# Substitutions in a minibinder for UDP-glycosyltransferase 87A1-like

The target is a UDP-glycosyltransferase 87A1-like protein from asterid plants, possibly just one domain of it.

Target sequence: MGTIQGHVLALPYPGRGHINPMLHLCSAIAQKSTDILITVFLTEEWIRFIGSVSKPPNLHFAAIPNVLPSELVRGADPRGFWTAVSTKMEEPVDNLLDQLRLRLAIVIADAFLIWAADMAARRNIPLASFWPMSASVFTVFYHFDLLVQNGHFPIHISVNGDEIVDYIPRAPSTPRSRSSQSHEKARRCPTLP

Starting binder: NEDEAYLGQLAAFGPMMEEMFGDYLDSIDDEDEKEFYKDMFDQLIKAFKRDMKRLKEYIKKNQ

The site spans target strands bearing Trp131 and Phe138, a helix bearing Arg79 and Trp82, and loops bearing Phe112 and Tyr142. The 63-residue binder meets it with two helices.

All structures and binding changes here are computed, not measured in a laboratory. Each step makes substitutions in the reference, the best binder so far, and is compared with it.

## Step 1

What do p.Tyr6Phe, p.Asp29Glu and p.Glu33Lys do together?

Prediction: The combination is very harmful. Binder Tyr6 hydrogen-bonds to the backbone of target Thr139 and rests against His156; phenylalanine, lacking the hydroxyl, keeps neither contact. Lys33 puts a positive charge beside target Arg79, while loop position 29 remains free. The binder shifts, losing its Leu10 and Arg54 contacts, and no one substitution can be blamed.

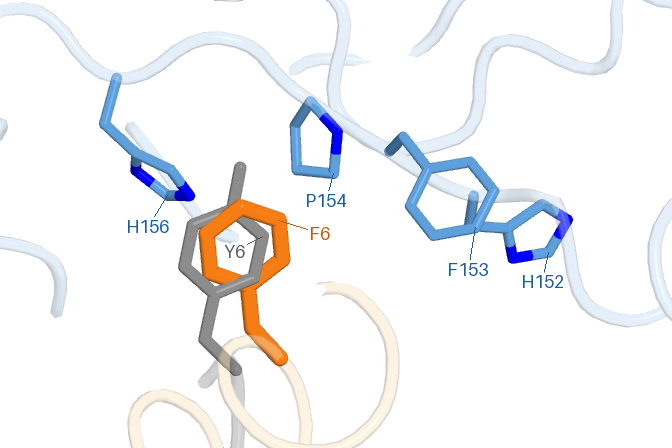
Binder p.Tyr6Phe near target Phe153 and His156, with the old binder overlaid on the new pose; the old side chain is gray, the new orange and the target residues blue. The close-ups each come from a single predicted structure, whose polar contacts are dashed; the discussion ignores those that don't recur across predictions.

## Step 2

How does the binder fare with p.Glu33Pro, p.Leu44Lys and p.Met52Ile?

Prediction: The set is severely harmful, leaving no reliable binding geometry. Proline may disturb the second helix near target Arg79, and lysine brings charge to where binder Leu44 meets target Phe112. Binder Met52 only grazes target Tyr142 in the reference.

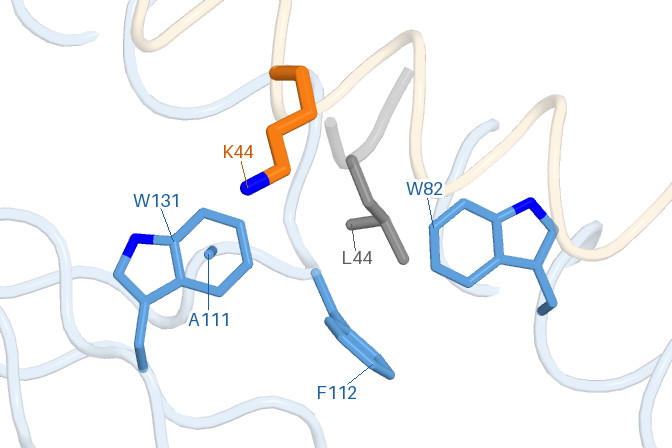
Binder p.Leu44Lys, overlaid on the earlier pose, near target Trp82 and Phe112.

## Step 3

What follows from p.Glu33Asp alone?

Prediction: It is harmless but brings no gain, so the reference stands. The shorter acid turns a simple contact with target Arg79 into a salt bridge. However, the binder moves and its Leu10, Arg54 and Tyr58 lose contacts, which may cancel the benefit.

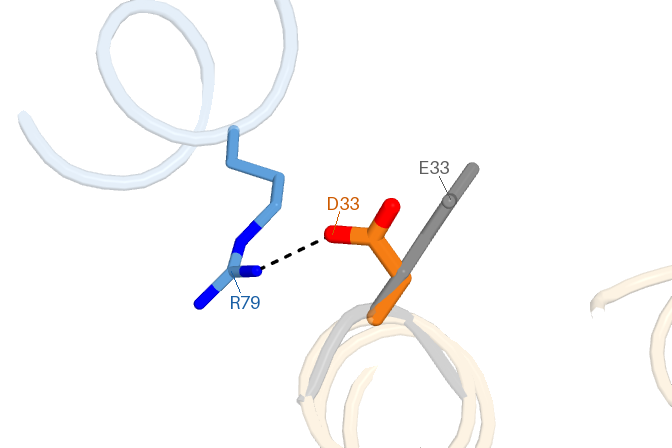
Binder p.Glu33Asp beside target Arg79, with the old binder overlaid on the new pose.

## Step 4

What is the effect of p.Phe36Tyr?

Prediction: One added hydroxyl proves very harmful, and the binder cannot be placed with confidence. Binder Phe36 lies against target Arg79 and Trp82, where there may be neither room nor a partner for a polar tip.

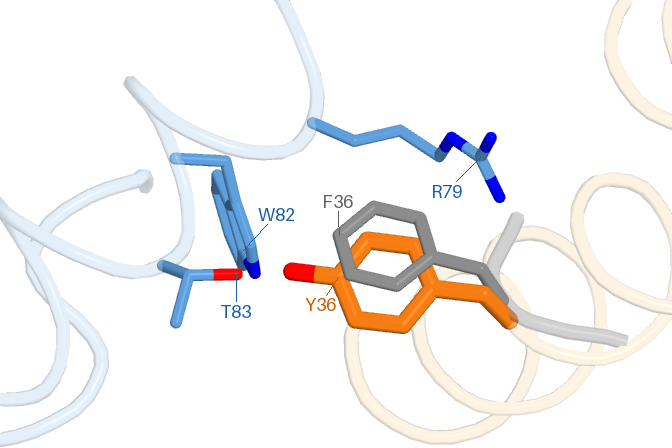
Binder p.Phe36Tyr, overlaid on the earlier pose, near target Arg79, Trp82 and Thr83.

## Step 5

How does p.Phe13Met affect the interface?

Prediction: The substitution is harmful. Binder Phe13 leans on target Phe138, whereas methionine only brushes target Met133, Val137 and His183 in a shifted pose. A flexible chain seems a poor stand-in for a flat ring here.

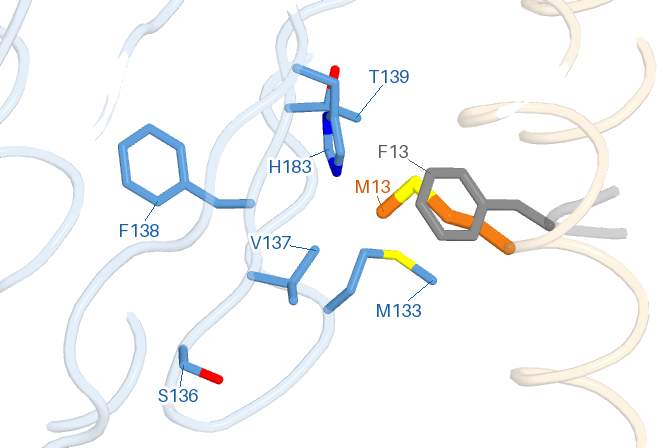
Binder p.Phe13Met among target Met133, Val137, Phe138 and His183.

## Step 6

What happens with p.Asp51Ile?

Prediction: This is highly harmful, and the docking becomes uncertain. Binder Asp51 hydrogen-bonds to target Ser129, Trp131 and Tyr142. Isoleucine's side chain cannot accept hydrogen bonds, so it probably leaves polar target groups unpartnered.

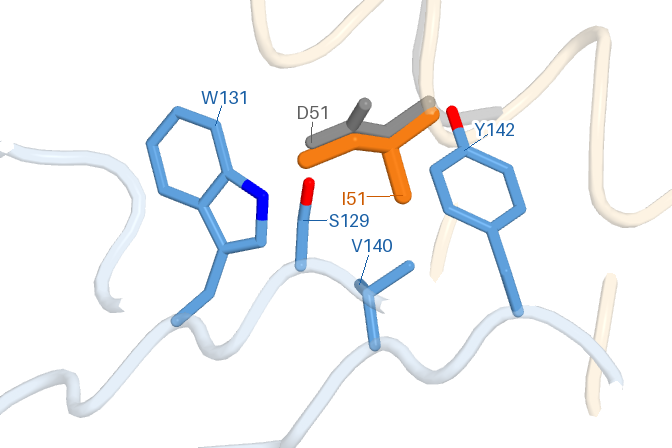
Binder p.Asp51Ile, overlaid on the earlier pose, near target Ser129, Trp131 and Tyr142.

## Step 7

What comes of combining p.Phe36His, p.Tyr37Trp and p.Asp51Leu?

Prediction: Together they are very harmful, with no dependable pose. Leucine, like isoleucine, removes the binder's carboxylate at 51, which might suffice as an explanation. But histidine also adds polarity beside target Trp82, and tryptophan adds bulk beside target Arg79.

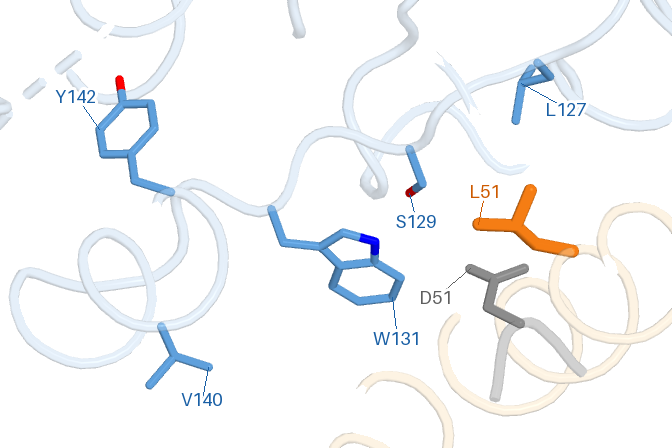
Binder p.Asp51Leu near target Ser129, Trp131 and Tyr142.

## Step 8

What does p.Arg54Lys do?

Prediction: It is harmful, despite preserving the charge. Binder Arg54 lies against target Tyr142, but lysine merely skims target His143. The binder resettles toward target Phe141 while its Leu10 and Phe13 leave target Phe138. Arginine's flat guanidinium group may suit the tyrosine ring better.

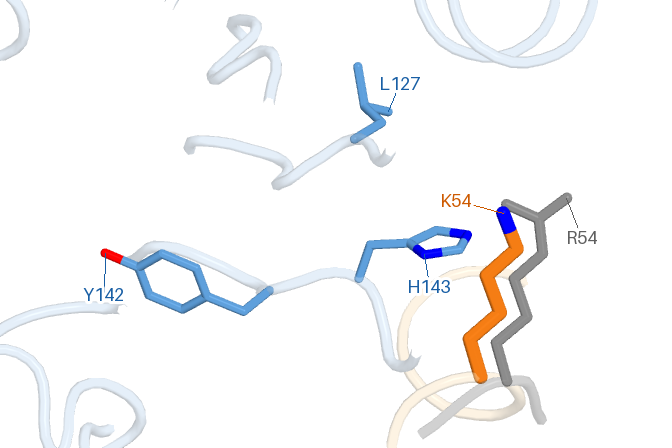
Binder p.Arg54Lys near target Tyr142 and His143.

## Step 9

How do p.Asp3Lys, p.Tyr37Arg and p.Gln43Asn fare?

Prediction: The trio is strongly harmful and yields no trustworthy complex. Binder Tyr37 rests on target Arg79, so arginine there could cause repulsion. Binder Asp3 has no lasting contact and Gln43 only brushes target Ile114, making position 37 the likeliest, though unproven, cause.

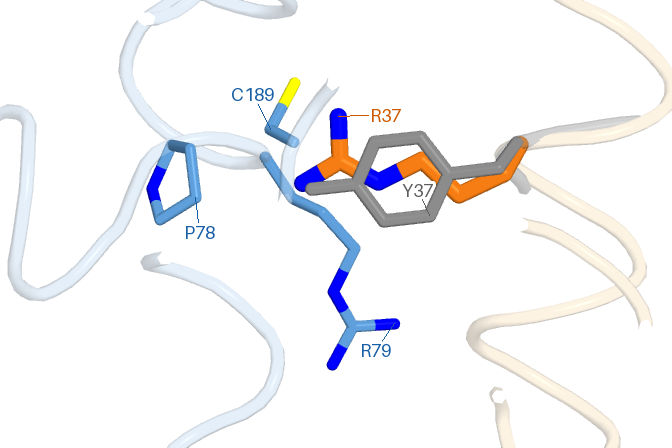
Binder p.Tyr37Arg, overlaid on the earlier pose, near target Pro78 and Arg79.

## Step 10

What follows from p.Leu10Phe?

Prediction: The substitution is helpful, and this variant becomes the reference. Binder Leu10 reaches only target Phe138; with some movement of the binder, phenylalanine also reaches target Trp131 and Val140. The larger ring probably fills this hydrophobic patch more completely.

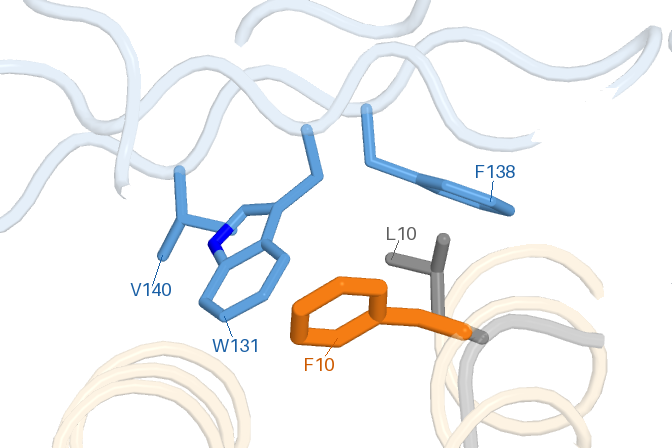
Binder p.Leu10Phe with target Trp131, Phe138 and Val140, the old binder overlaid on the new pose.

## Step 11

What do p.Phe10His, p.Phe21Arg and p.Tyr24Leu do together?

Prediction: They are very harmful, leaving the binder's placement unresolved. Histidine offers a smaller, polar ring to the hydrophobic patch around target Phe138. The binder also loses aromatic rings at 21, close to target Leu192, and at 24, against target Thr191, so the causes cannot be separated.

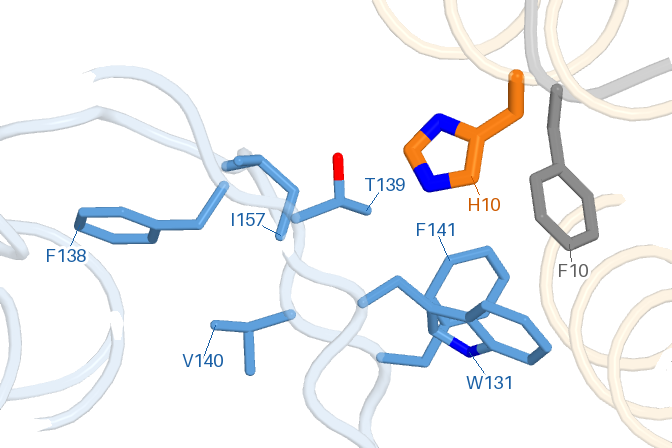
Binder p.Phe10His near target Trp131, Phe138 and Val140.

## Step 12

What is the effect of p.Glu2Pro, p.Tyr6Phe and p.Tyr58Ile?

Prediction: This set is harmful. Binder position 6 again loses its hydrogen bond to target Thr139, now meeting Val140 and Phe141 instead. Pro2 gives up a faint contact with target Arg170, Ile58 gains one with target Asp145, and binder Gln9 leaves target Phe138. The hydroxyl may matter, but its removal is never tested alone.

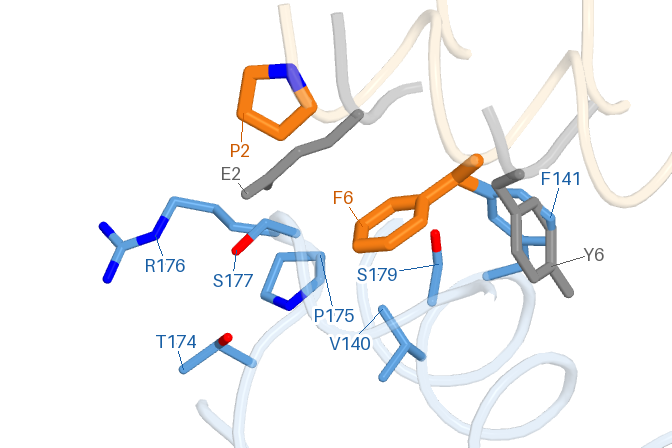
Binder p.Tyr6Phe and p.Glu2Pro, with target Val140, Phe141, Pro175 and Arg176.

## Step 13

How does the binder respond to p.Leu44Met?

Prediction: The change is very harmful. Methionine keeps leucine's contacts with target Trp82 and Phe112 and adds Ala111, while the pose moves. These contacts do not explain the loss, though leucine's branched shape may fit better.

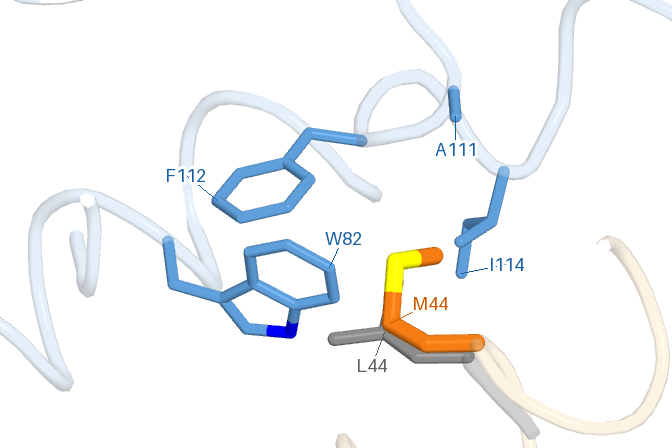
Binder p.Leu44Met among target Trp82, Ala111 and Phe112.

## Step 14

What happens with p.Asp3Arg, p.Gln43Leu and p.Tyr58Ala?

Prediction: The result is severely harmful. Binder Gln43 sits against target Ile114, whereas leucine only grazes Ile114 and Trp82 as the binder shifts. Binder positions 3 and 58 have no persistent contact before or after, so the contacts say little about so large a loss.

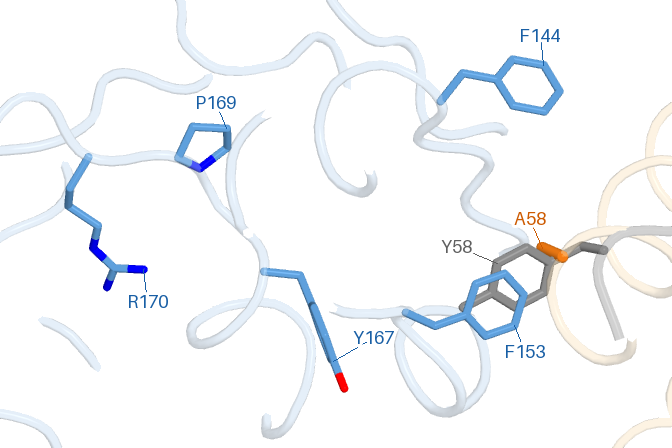
Binder p.Tyr58Ala, with target Phe144, Phe153 and Tyr167.

## Step 15

What comes of p.Phe10Tyr, p.Gln43Glu and p.Phe48Tyr?

Prediction: The combination is very harmful, and no convincing pose emerges. Both binder phenylalanines touch target Trp131 in the reference, and each gains a hydroxyl that may be costly to bury. Glutamate adds charge beside the nonpolar target Ile114. Any of these could contribute.

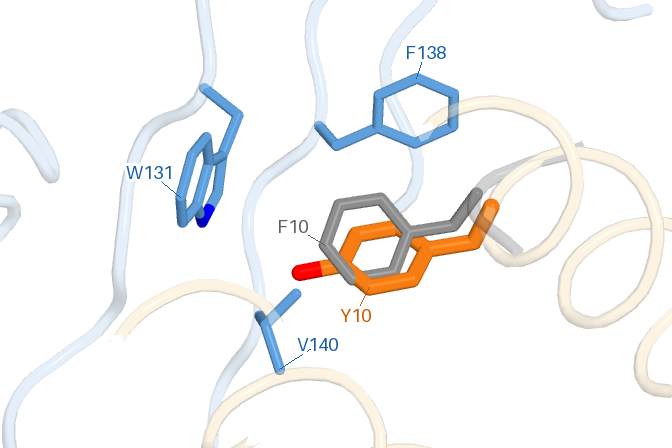
Binder p.Phe10Tyr, overlaid on the earlier pose, near target Trp131, Phe138 and Val140.

## Step 16

How do p.Ala12Ile, p.Phe48Trp and p.Arg50Tyr fare?

Prediction: As a group they are very harmful. The binder moves, though Trp48 retains the contact with target Trp131 and position 12 stays free. Tyr50 loses arginine's light contacts with target Ala117, Ser129 and Tyr142, a small change that does not clearly explain the outcome.

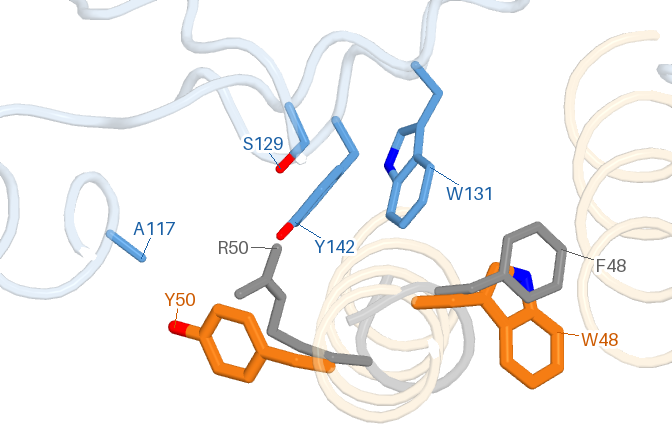
Binder p.Arg50Tyr and p.Phe48Trp near target Ala117, Ser129, Trp131 and Tyr142.

## Step 17

What do p.Phe10Ser, p.Phe48Met and p.Leu55Val do together?

Prediction: These are highly harmful, and the binding mode is uncertain. Serine and methionine remove binder rings from target Trp131, probably leaving it poorly covered. Valine shortens a binder side chain that already only skims target Val140.

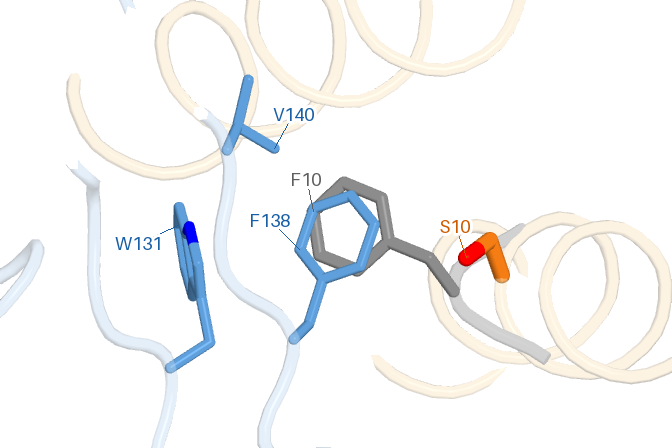
Binder p.Phe10Ser near target Trp131, Phe138 and Val140.

## Step 18

What follows from p.Met20Ala, p.Ala47Val and p.Phe48Trp?

Prediction: The set is helpful and becomes the reference. Binder Val47 keeps alanine's contact with target Trp131 and adds Ala111, while Trp48 stays against target Trp131. Ala20 gives up methionine's contact with target Arg188 and just brushes Pro190, perhaps making room for the shift that brings binder Phe21 onto target Thr191. No substitution earns individual credit, and Trp48 also appears in the harmful set of step 16.

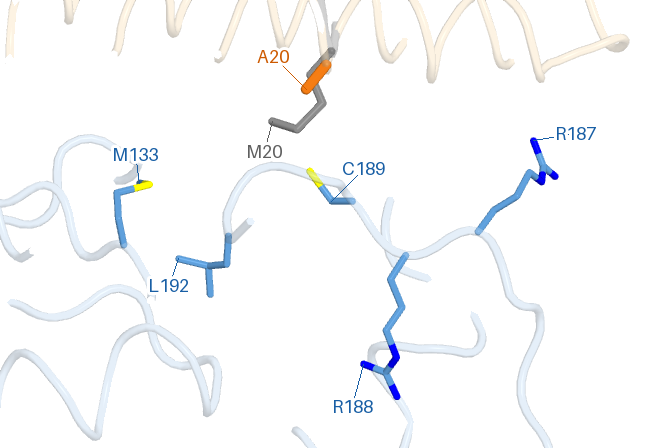
Binder p.Met20Ala near target Met133, Arg187, Arg188 and Cys189.

## The resulting design

The best design carries p.Leu10Phe, p.Met20Ala, p.Ala47Val and p.Phe48Trp. It is predicted to bind far better than the starting binder, with a confidently modelled interface.

Final binder: NEDEAYLGQFAAFGPMMEEAFGDYLDSIDDEDEKEFYKDMFDQLIKVWKRDMKRLKEYIKKNQ

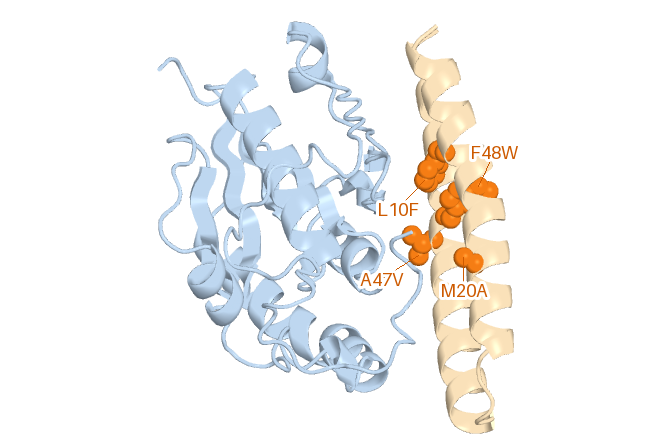
The whole final complex, with the target pale blue, the binder pale orange and side chains that differ from the start as orange spheres.

## What this target wants

The predictions favor hydrophobic cover for target Trp131 and Phe138: phenylalanine at binder positions 10 and 13, supported by Met17. Binder Val47 and Trp48 extend that cover, though they are favored only as a set with Ala20. Near target Arg79, Trp82 and Phe112, the predictions favor binder Phe36 and Leu44, where even tyrosine and methionine, respectively, are very harmful.

Among polar groups, they favor binder Asp51 for hydrogen bonds to target Ser129 and Trp131, Arg54 against target Tyr142, and either acid at 33 beside target Arg79. Binder Tyr6, bonded to the backbone of target Thr139, also appears worth keeping.

The predictions argue against nonpolar side chains at binder position 51 and, on evidence from combined substitutions only, against polar ones at 10 and positive charges facing target Arg79.